The binder covers one helix of its target, plus the end of the preceding helix and some nearby loop and strand residues. The target is a stress-response A/B barrel domain-containing protein from Chryseobacterium, and the binder is a helical minibinder of 75 residues.

Target sequence: MKKKKVYFHYLLFWLRKDLSEAEVKEFENFFEGLKKLPYQKNLRYGKPANSSPRAVLDNTFTYNASMEFDSLEELEAYGQLPEHLALVQKYKPFFEKMMVHDTVYN

Starting binder: MPELTPEEAARAAALLRENFPDFAREIARRRTRAGKMAVLRKYRRLAKRRLSPEDQQLLAQFFDDNGPAFFGYYI

In silico complex, binder last:
């Protein structure tokens, strides 16, 4: 039996600096909405840990989110879910920049 | 029709979930731009047959607003 691959979807968000504390907190509802969608598993989100500064540490993001998929097909279907697209449209004005890493683990 | 508000986009998304639950899998399975466009045309035709004129228009605008996303799912 072959070992099953895990597809890891890893996101960093830089929110606009002019957002109020309430608006930054409201952004968490984006992630709470994503948790309800099919295909994704183990969605987590959080803020920088503020570990000791080092040259290779990027501590500049506002939020990280991550989740897992059983297949590339499901990761791609998740990205095309209408409710995913609507959530992105609603919350896109909150962030200035984002970065996505999709990784397959053996 | 102008771009949908967030509330209208959420309503369009709910319409797709309720009436066309296979949409996301179908469009994601098509590897080419032409294939993805064929899926969008299929669902526009289904919407004309099954939905009110108001809901058809909402869905059509949702597809127009999200055209780039259907060819890239980078969130």

Every structure and change in binding described here is predicted, not measured. Each candidate adds mutations to the best design so far, initially the starting binder. Target residues are labelled as such, and all others belong to the binder.

## Candidate 1: P6G+R17F

In the binder's first helix, P6 rests against target K90, while R17 forms a salt bridge with target E83. The modelled interface deteriorates, and the pair is dropped. Neither replacement keeps a steady contact. New contacts elsewhere, including a hydrogen bond from D65 to target Q89, apparently cannot make up for the lost packing and charge pairing.

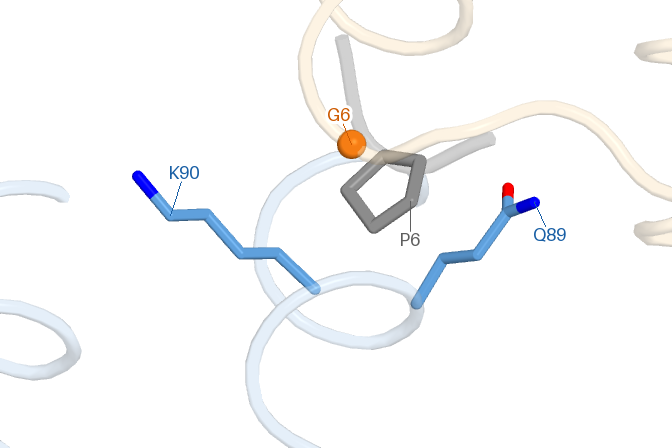
P6G beside target Q89 and K90, with the old side chain gray, the new residue orange and the target's residues blue. Only one of the repeated predictions is pictured each time, with dashes for its possible hydrogen bonds; the text goes by what most predictions agree on, which may be fewer bonds.

## Candidate 2: A9F+F62V+N66M

A9 in helix 1 touches target A86. In helix 4, F62 covers target P82 and L85, and N66 also meets that leucine. Here the modelled interface deteriorates sharply. F9 reaches target Q89 and M66 keeps its contact, but V62 loses both partners. Hydrogen bonds from L4, R25 and F70 disappear too, suggesting that adding bulk in one place and removing it in another shifts the binder.

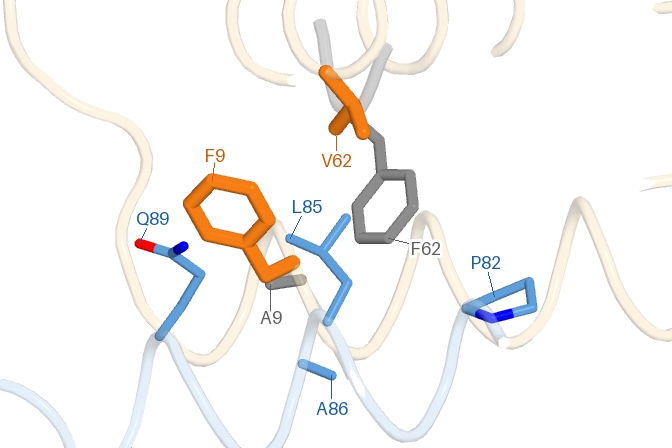
A9F and F62V with target P82, L85, A86 and Q89.

## Candidate 3: A60F+Y73N

A60 in helix 4 has no lasting contact with the target, and Y73 in the C-terminal loop lies against target G79. The modelled interface improves, so both mutations are carried forward. Neither F60 nor N73 consistently touches the target, which leaves the gain unexplained by contacts.

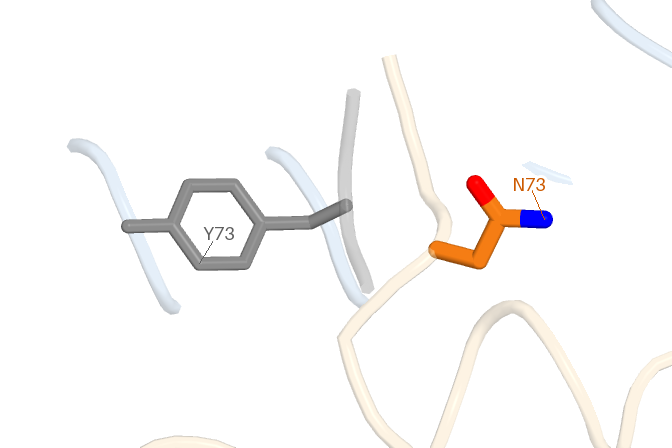
Y73N, with the old binder laid onto the new pose.

## Candidate 4: A10L+F70P

A10 in helix 1 grazes target A86. F70 in helix 4 leans on target L85 and makes a backbone hydrogen bond to target Q80. With this pair, the modelled interface deteriorates. L10 gains packing against target A86 and L87, but P70 disengages, and A69 also loses its backbone bond to target Q80. Proline lacks an amide hydrogen and may distort this end of the helix.

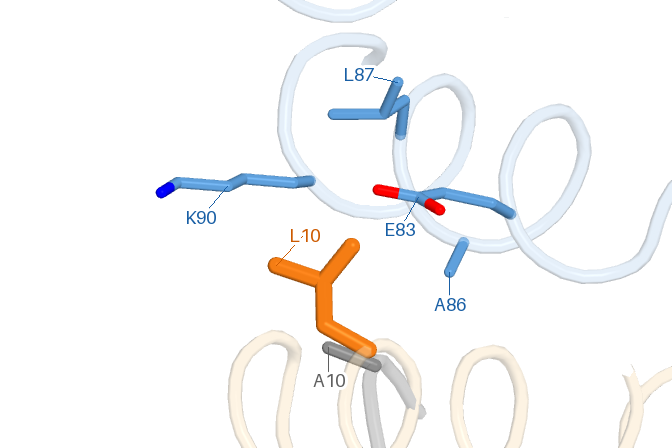
A10L among target E83, A86, L87 and K90.

## Candidate 5: F23E+A28S+F62L

F23 in helix 2 and F62 both contact target P82, while A28, also in helix 2, sits against target E76 and A77. The modelled interface deteriorates badly, and the binder can no longer be placed reliably. Replacing two aromatic rings and adding polarity could weaken a hydrophobic patch, though no single mutation can be blamed.

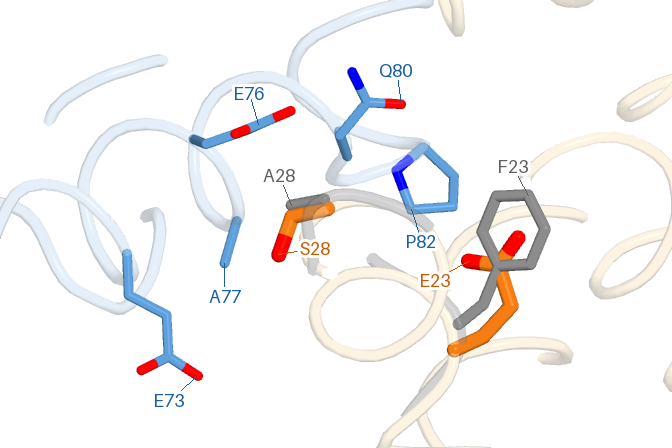
A28S and F23E with target E73, E76, A77, Q80 and P82.

## Candidate 6: P6R+A13L+I27V

P6 touches target K90, A13 in helix 1 faces target P82 and E83, and I27 in helix 2 meets target Q80. The result is a large deterioration of the modelled interface, with no trustworthy binding geometry to inspect. Crowding by the larger leucine is one possible cause.

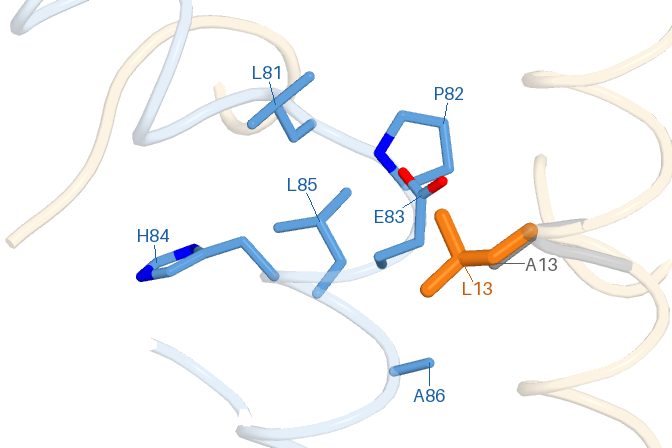
A13L laid onto the earlier design's pose, beside target residues L81 through A86.

## Candidate 7: A28R

The methyl group of A28 lies against target E76 and A77. On changing it to arginine, the modelled interface deteriorates severely, and the binder's position becomes uncertain. Nearby glutamates might seem to invite a positive charge, but there is probably too little room for so long a side chain.

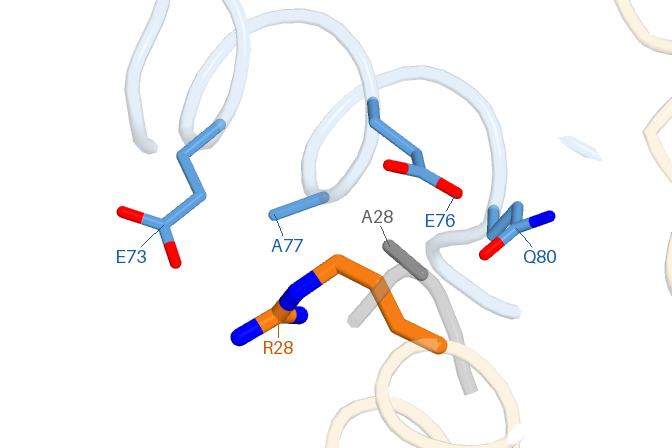
A28R near target E73, E76, A77 and Q80.

## Candidate 8: R25Q+F62Y

R25 in helix 2 hydrogen-bonds to target Y39 and forms salt bridges with target E73 and E74. F62 sits over target P82 and L85. The modelled interface deteriorates markedly. Q25 keeps target Y39 but gives up the salt bridges. Y62 hydrogen-bonds to the backbone of target P82 while leaving target L85, so accommodating its hydroxyl may cost useful nonpolar packing.

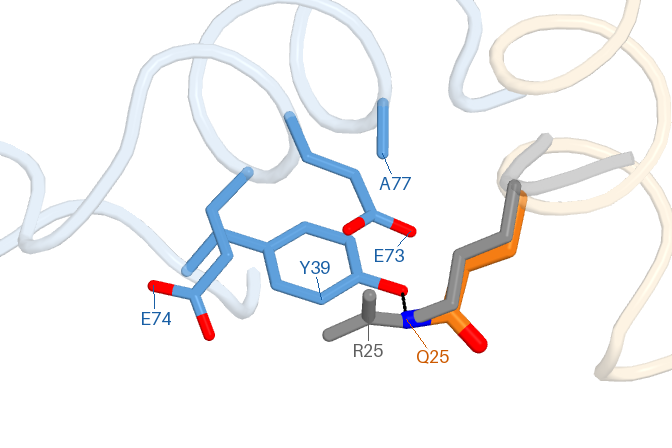
R25Q with target Y39, E73, E74 and A77.

## Candidate 9: A9V+R29K

A9 contacts target A86, and R29 in helix 2 pairs with target E73. The modelled interface deteriorates by a wide margin. V9 retains its partner, but K29 loses the salt bridge. L4's backbone hydrogen bond to target Q89 and P6's contact with target K90 also go, as though the branched valine nudges the binder's N-terminus away.

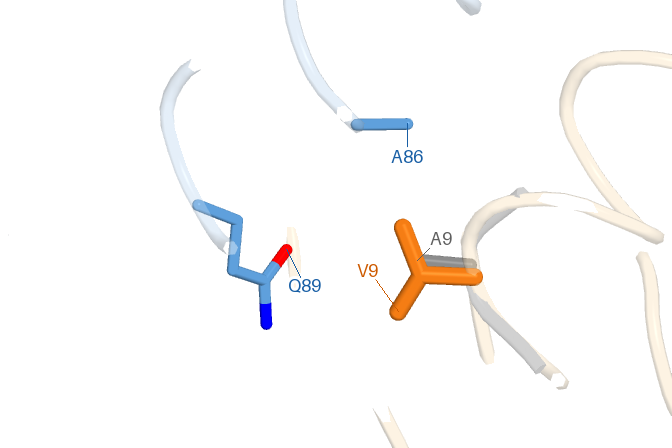
A9V next to target A86 and Q89.

## Candidate 10: L4F+K36E

L4, in the N-terminal loop, makes the backbone bond to target Q89, while K36 in helix 3 only brushes target Q80. The modelled interface deteriorates greatly, leaving no dependable pose. Either the bulkier ring or the charge reversal near an acidic surface could be responsible.

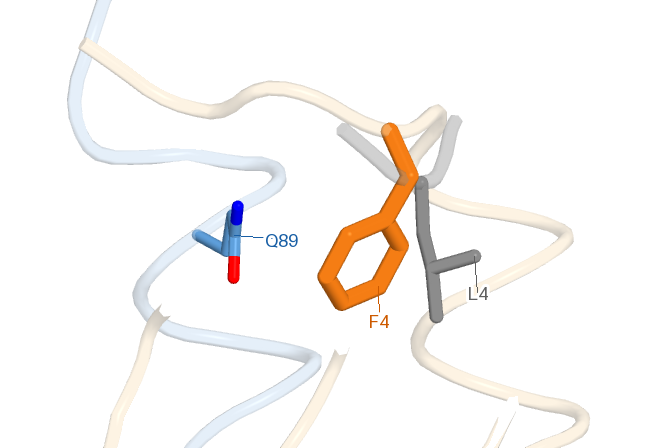
L4F beside target Q89.

## Candidate 11: A10F+R25Q

A10 hardly reaches target A86, whereas R25 engages target Y39, E73 and E74. The modelled interface improves, making this the best design so far. F10 spreads across target A86, L87 and K90, whose aliphatic portions suit an aromatic ring. That packing plausibly outweighs the loss of R25's salt bridges and of F23's contact with target P82, although the two mutations are not separated.

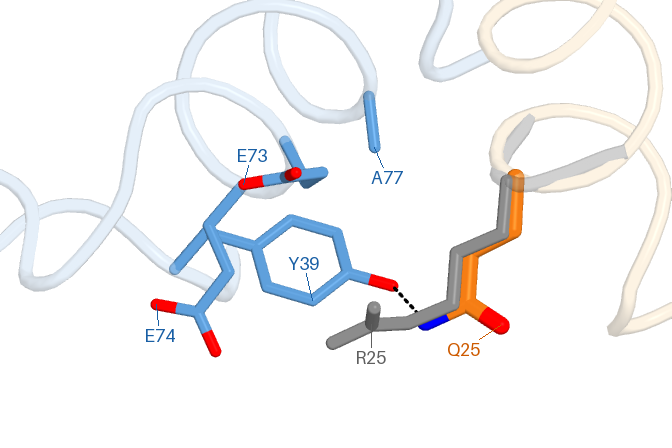
R25Q facing target Y39, E73, E74 and A77.

## Candidate 12: I75F

The binder's last residue, I75, touches target V88 and M98 and has a backbone hydrogen bond to target H84. With phenylalanine there, the modelled interface improves, and the mutation stays. F75 settles against target F95 and M98, while Y74 picks up target V88. A ring probably suits these aromatic and sulfur-containing neighbours well enough to offset contacts lost at A9, N66 and A69.

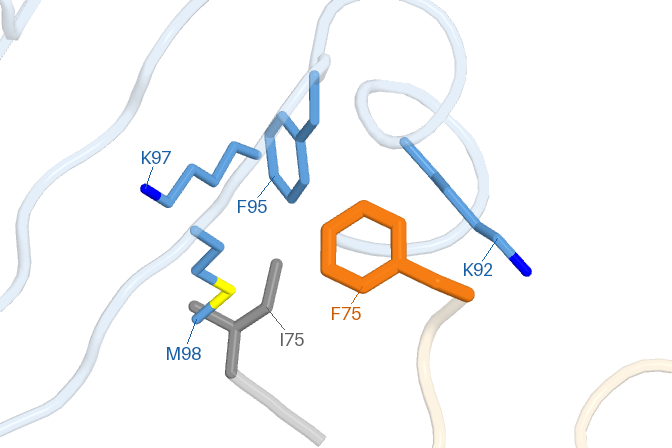
I75F near target K92, F95, K97 and M98, with the old binder laid onto the new pose.

## Candidate 13: A13G+Q25Y

A13 lies against target P82 and E83, and Q25 hydrogen-bonds to target Y39. A steep deterioration of the modelled interface follows. G13 scarcely reaches its partners, while Y25 trades the hydrogen bond for packing against target Y39, E73 and A77. L4, F10 and F62 each lose an interaction. Glycine may loosen helix 1, or tyrosine may shift the pose.

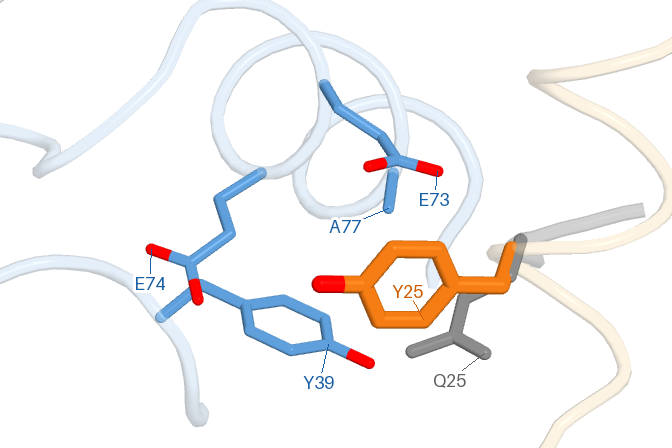
Q25Y with target Y39, E73, E74 and A77.

## Candidate 14: A9Y

In the best design so far, A9 only skims target A86 and Q89. The modelled interface deteriorates strongly with tyrosine here. Y9 contacts both residues, but L4's backbone bond to target Q89 disappears, as it does in the candidates carrying A9F and A9V. This single mutation supports the inference that bulk at position 9 displaces the N-terminal loop.

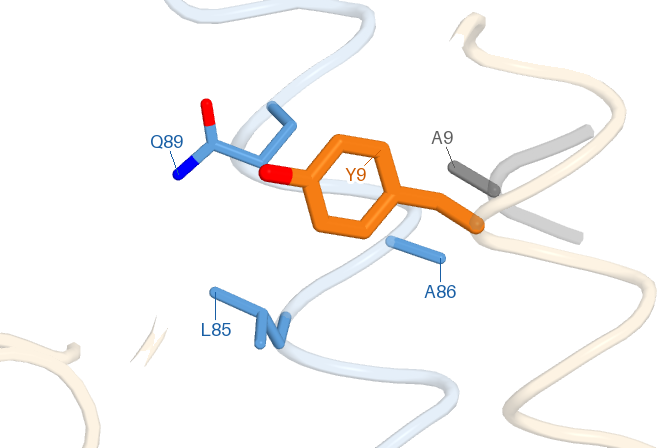
A9Y against target L85, A86 and Q89.

## Candidate 15: A13V+F75M

A13 meets target P82 and E83, and F75 rests on target F95 and M98. The modelled interface deteriorates substantially. Both replacements keep those partners, and M75 even adds target F13, F30 and V88. However, R17 stops packing against target E83, and A24 leaves target Q80 and L81. Valine may wedge the helices away from the target, though methionine's flexibility could also cost something.

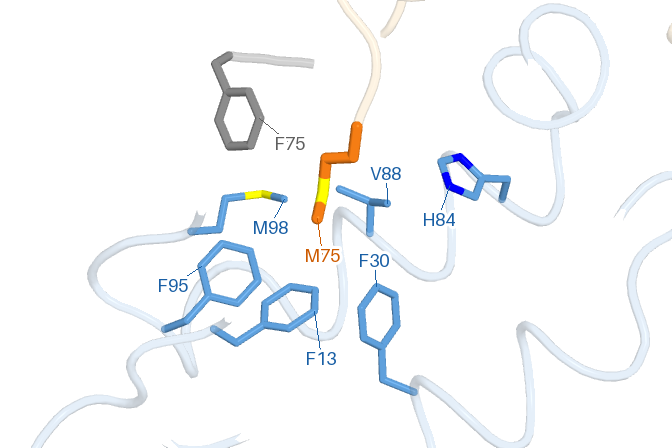
F75M among target F13, F30, H84, V88, F95 and M98, with the old binder laid onto the new pose.

## Candidate 16: E3Y+F70I+Y74V

E3, in the N-terminal loop, has no regular partner. F70 engages target Q80 and L85, while Y74 touches target V88 and makes a backbone hydrogen bond to target K92. The modelled interface improves, and all three mutations are kept. Y3 stays free, I70 preserves the old interactions and V74 lies against target K92. P2 now meets target Q89 and F75 reaches target V88, so both ends may seat better, but the credit cannot be divided.

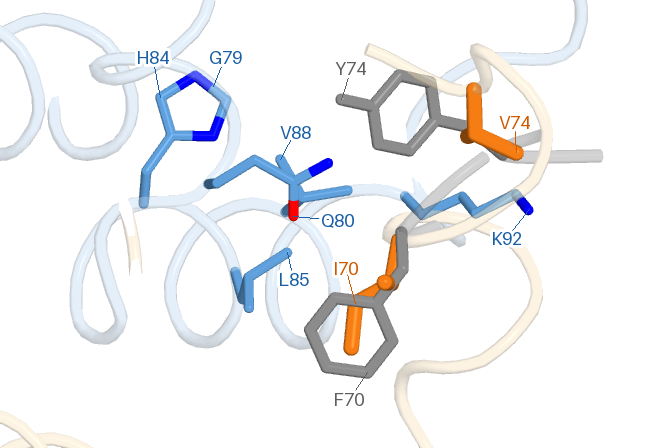
Y74V and F70I with target Q80, L85, V88, K92 and their neighbours.

## Candidate 17: F10A+I70F

These mutations restore starting residues. F10 spans target A86, L87 and K90, and I70 contacts target Q80 and L85. The modelled interface deteriorates heavily. F70 makes the same contacts as isoleucine, whereas A10 merely grazes target A86. Losing the ring at position 10 is therefore the likelier cause, though it is not tested alone.

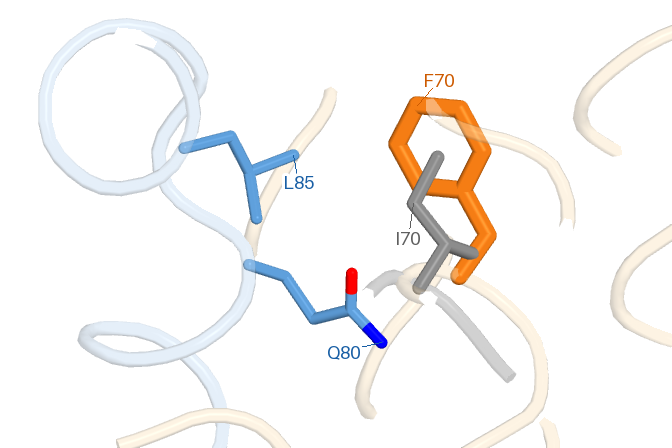
I70F beside target Q80 and L85.

## Candidate 18: A14N+R17K

In helix 1, A14 lightly touches target E83, the salt-bridge partner of R17. The modelled interface is essentially unchanged, and the pair is not adopted. N14 finds no stable partner, and K17 loses the bridge and just brushes target P82. F10's new contact with target E83 may compensate, or the bridge may contribute little.

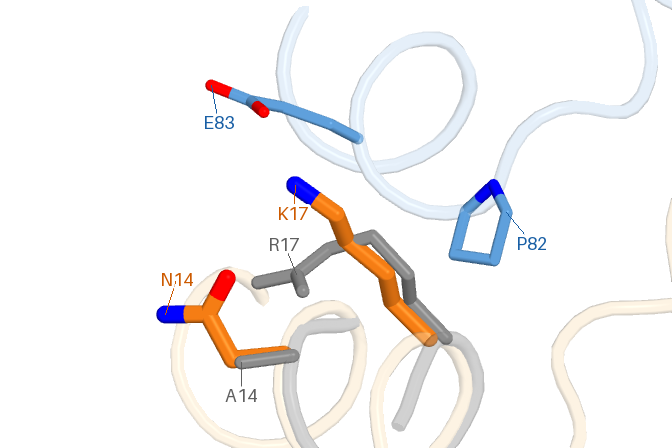
R17K and A14N near target P82 and E83.

## The resulting design

The overall best is candidate 16, which carries E3Y+A10F+R25Q+A60F+F70I+Y73N+Y74V+I75F. Its modelled interface is confidently predicted and greatly improved over the start.

Final binder: MPYLTPEEAFRAAALLRENFPDFAQEIARRRTRAGKMAVLRKYRRLAKRRLSPEDQQLLFQFFDDNGPAIFGNVF

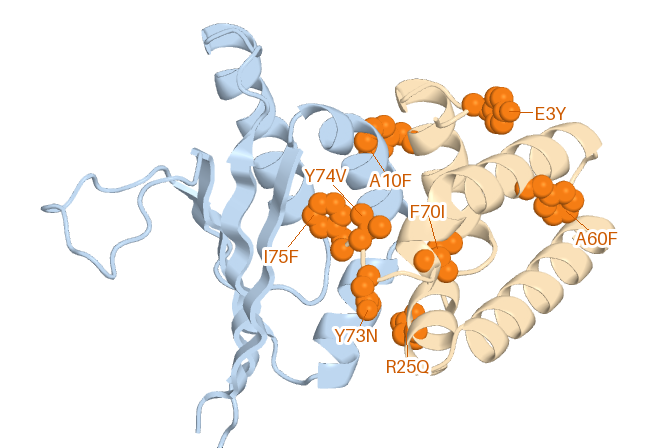
The whole final complex, with the target pale blue, the binder pale orange and side chains that differ from the start as orange spheres.

## What this target wants

The predictions favor hydrophobic coverage of the target helix and the patch beside it. The clearest case is phenylalanine at binder position 75, which ends up among target F13, F30, H84, V88, F95 and M98. Combined mutations also point to phenylalanine at position 10, over target A86, L87 and K90, and at position 62, over target P82 and L85. Every candidate that replaces F62 fares much worse.

Alanine is favored where the helices approach closely: at positions 9 and 28 and, less directly, at 13. The predictions also favor keeping the backbone hydrogen bonds from L4 to target Q89 and from position 70 to target Q80, where isoleucine or phenylalanine can cover target L85. Salt bridges at positions 17 and 25 appear more negotiable, and glutamine at 25 still hydrogen-bonds to target Y39.

For predicted binding, avoid bulk at positions 9 and 28, and be wary of glycine or larger residues at 13 and proline at 70. Extra local contacts seem to be worth little if they unseat the rest of the binder.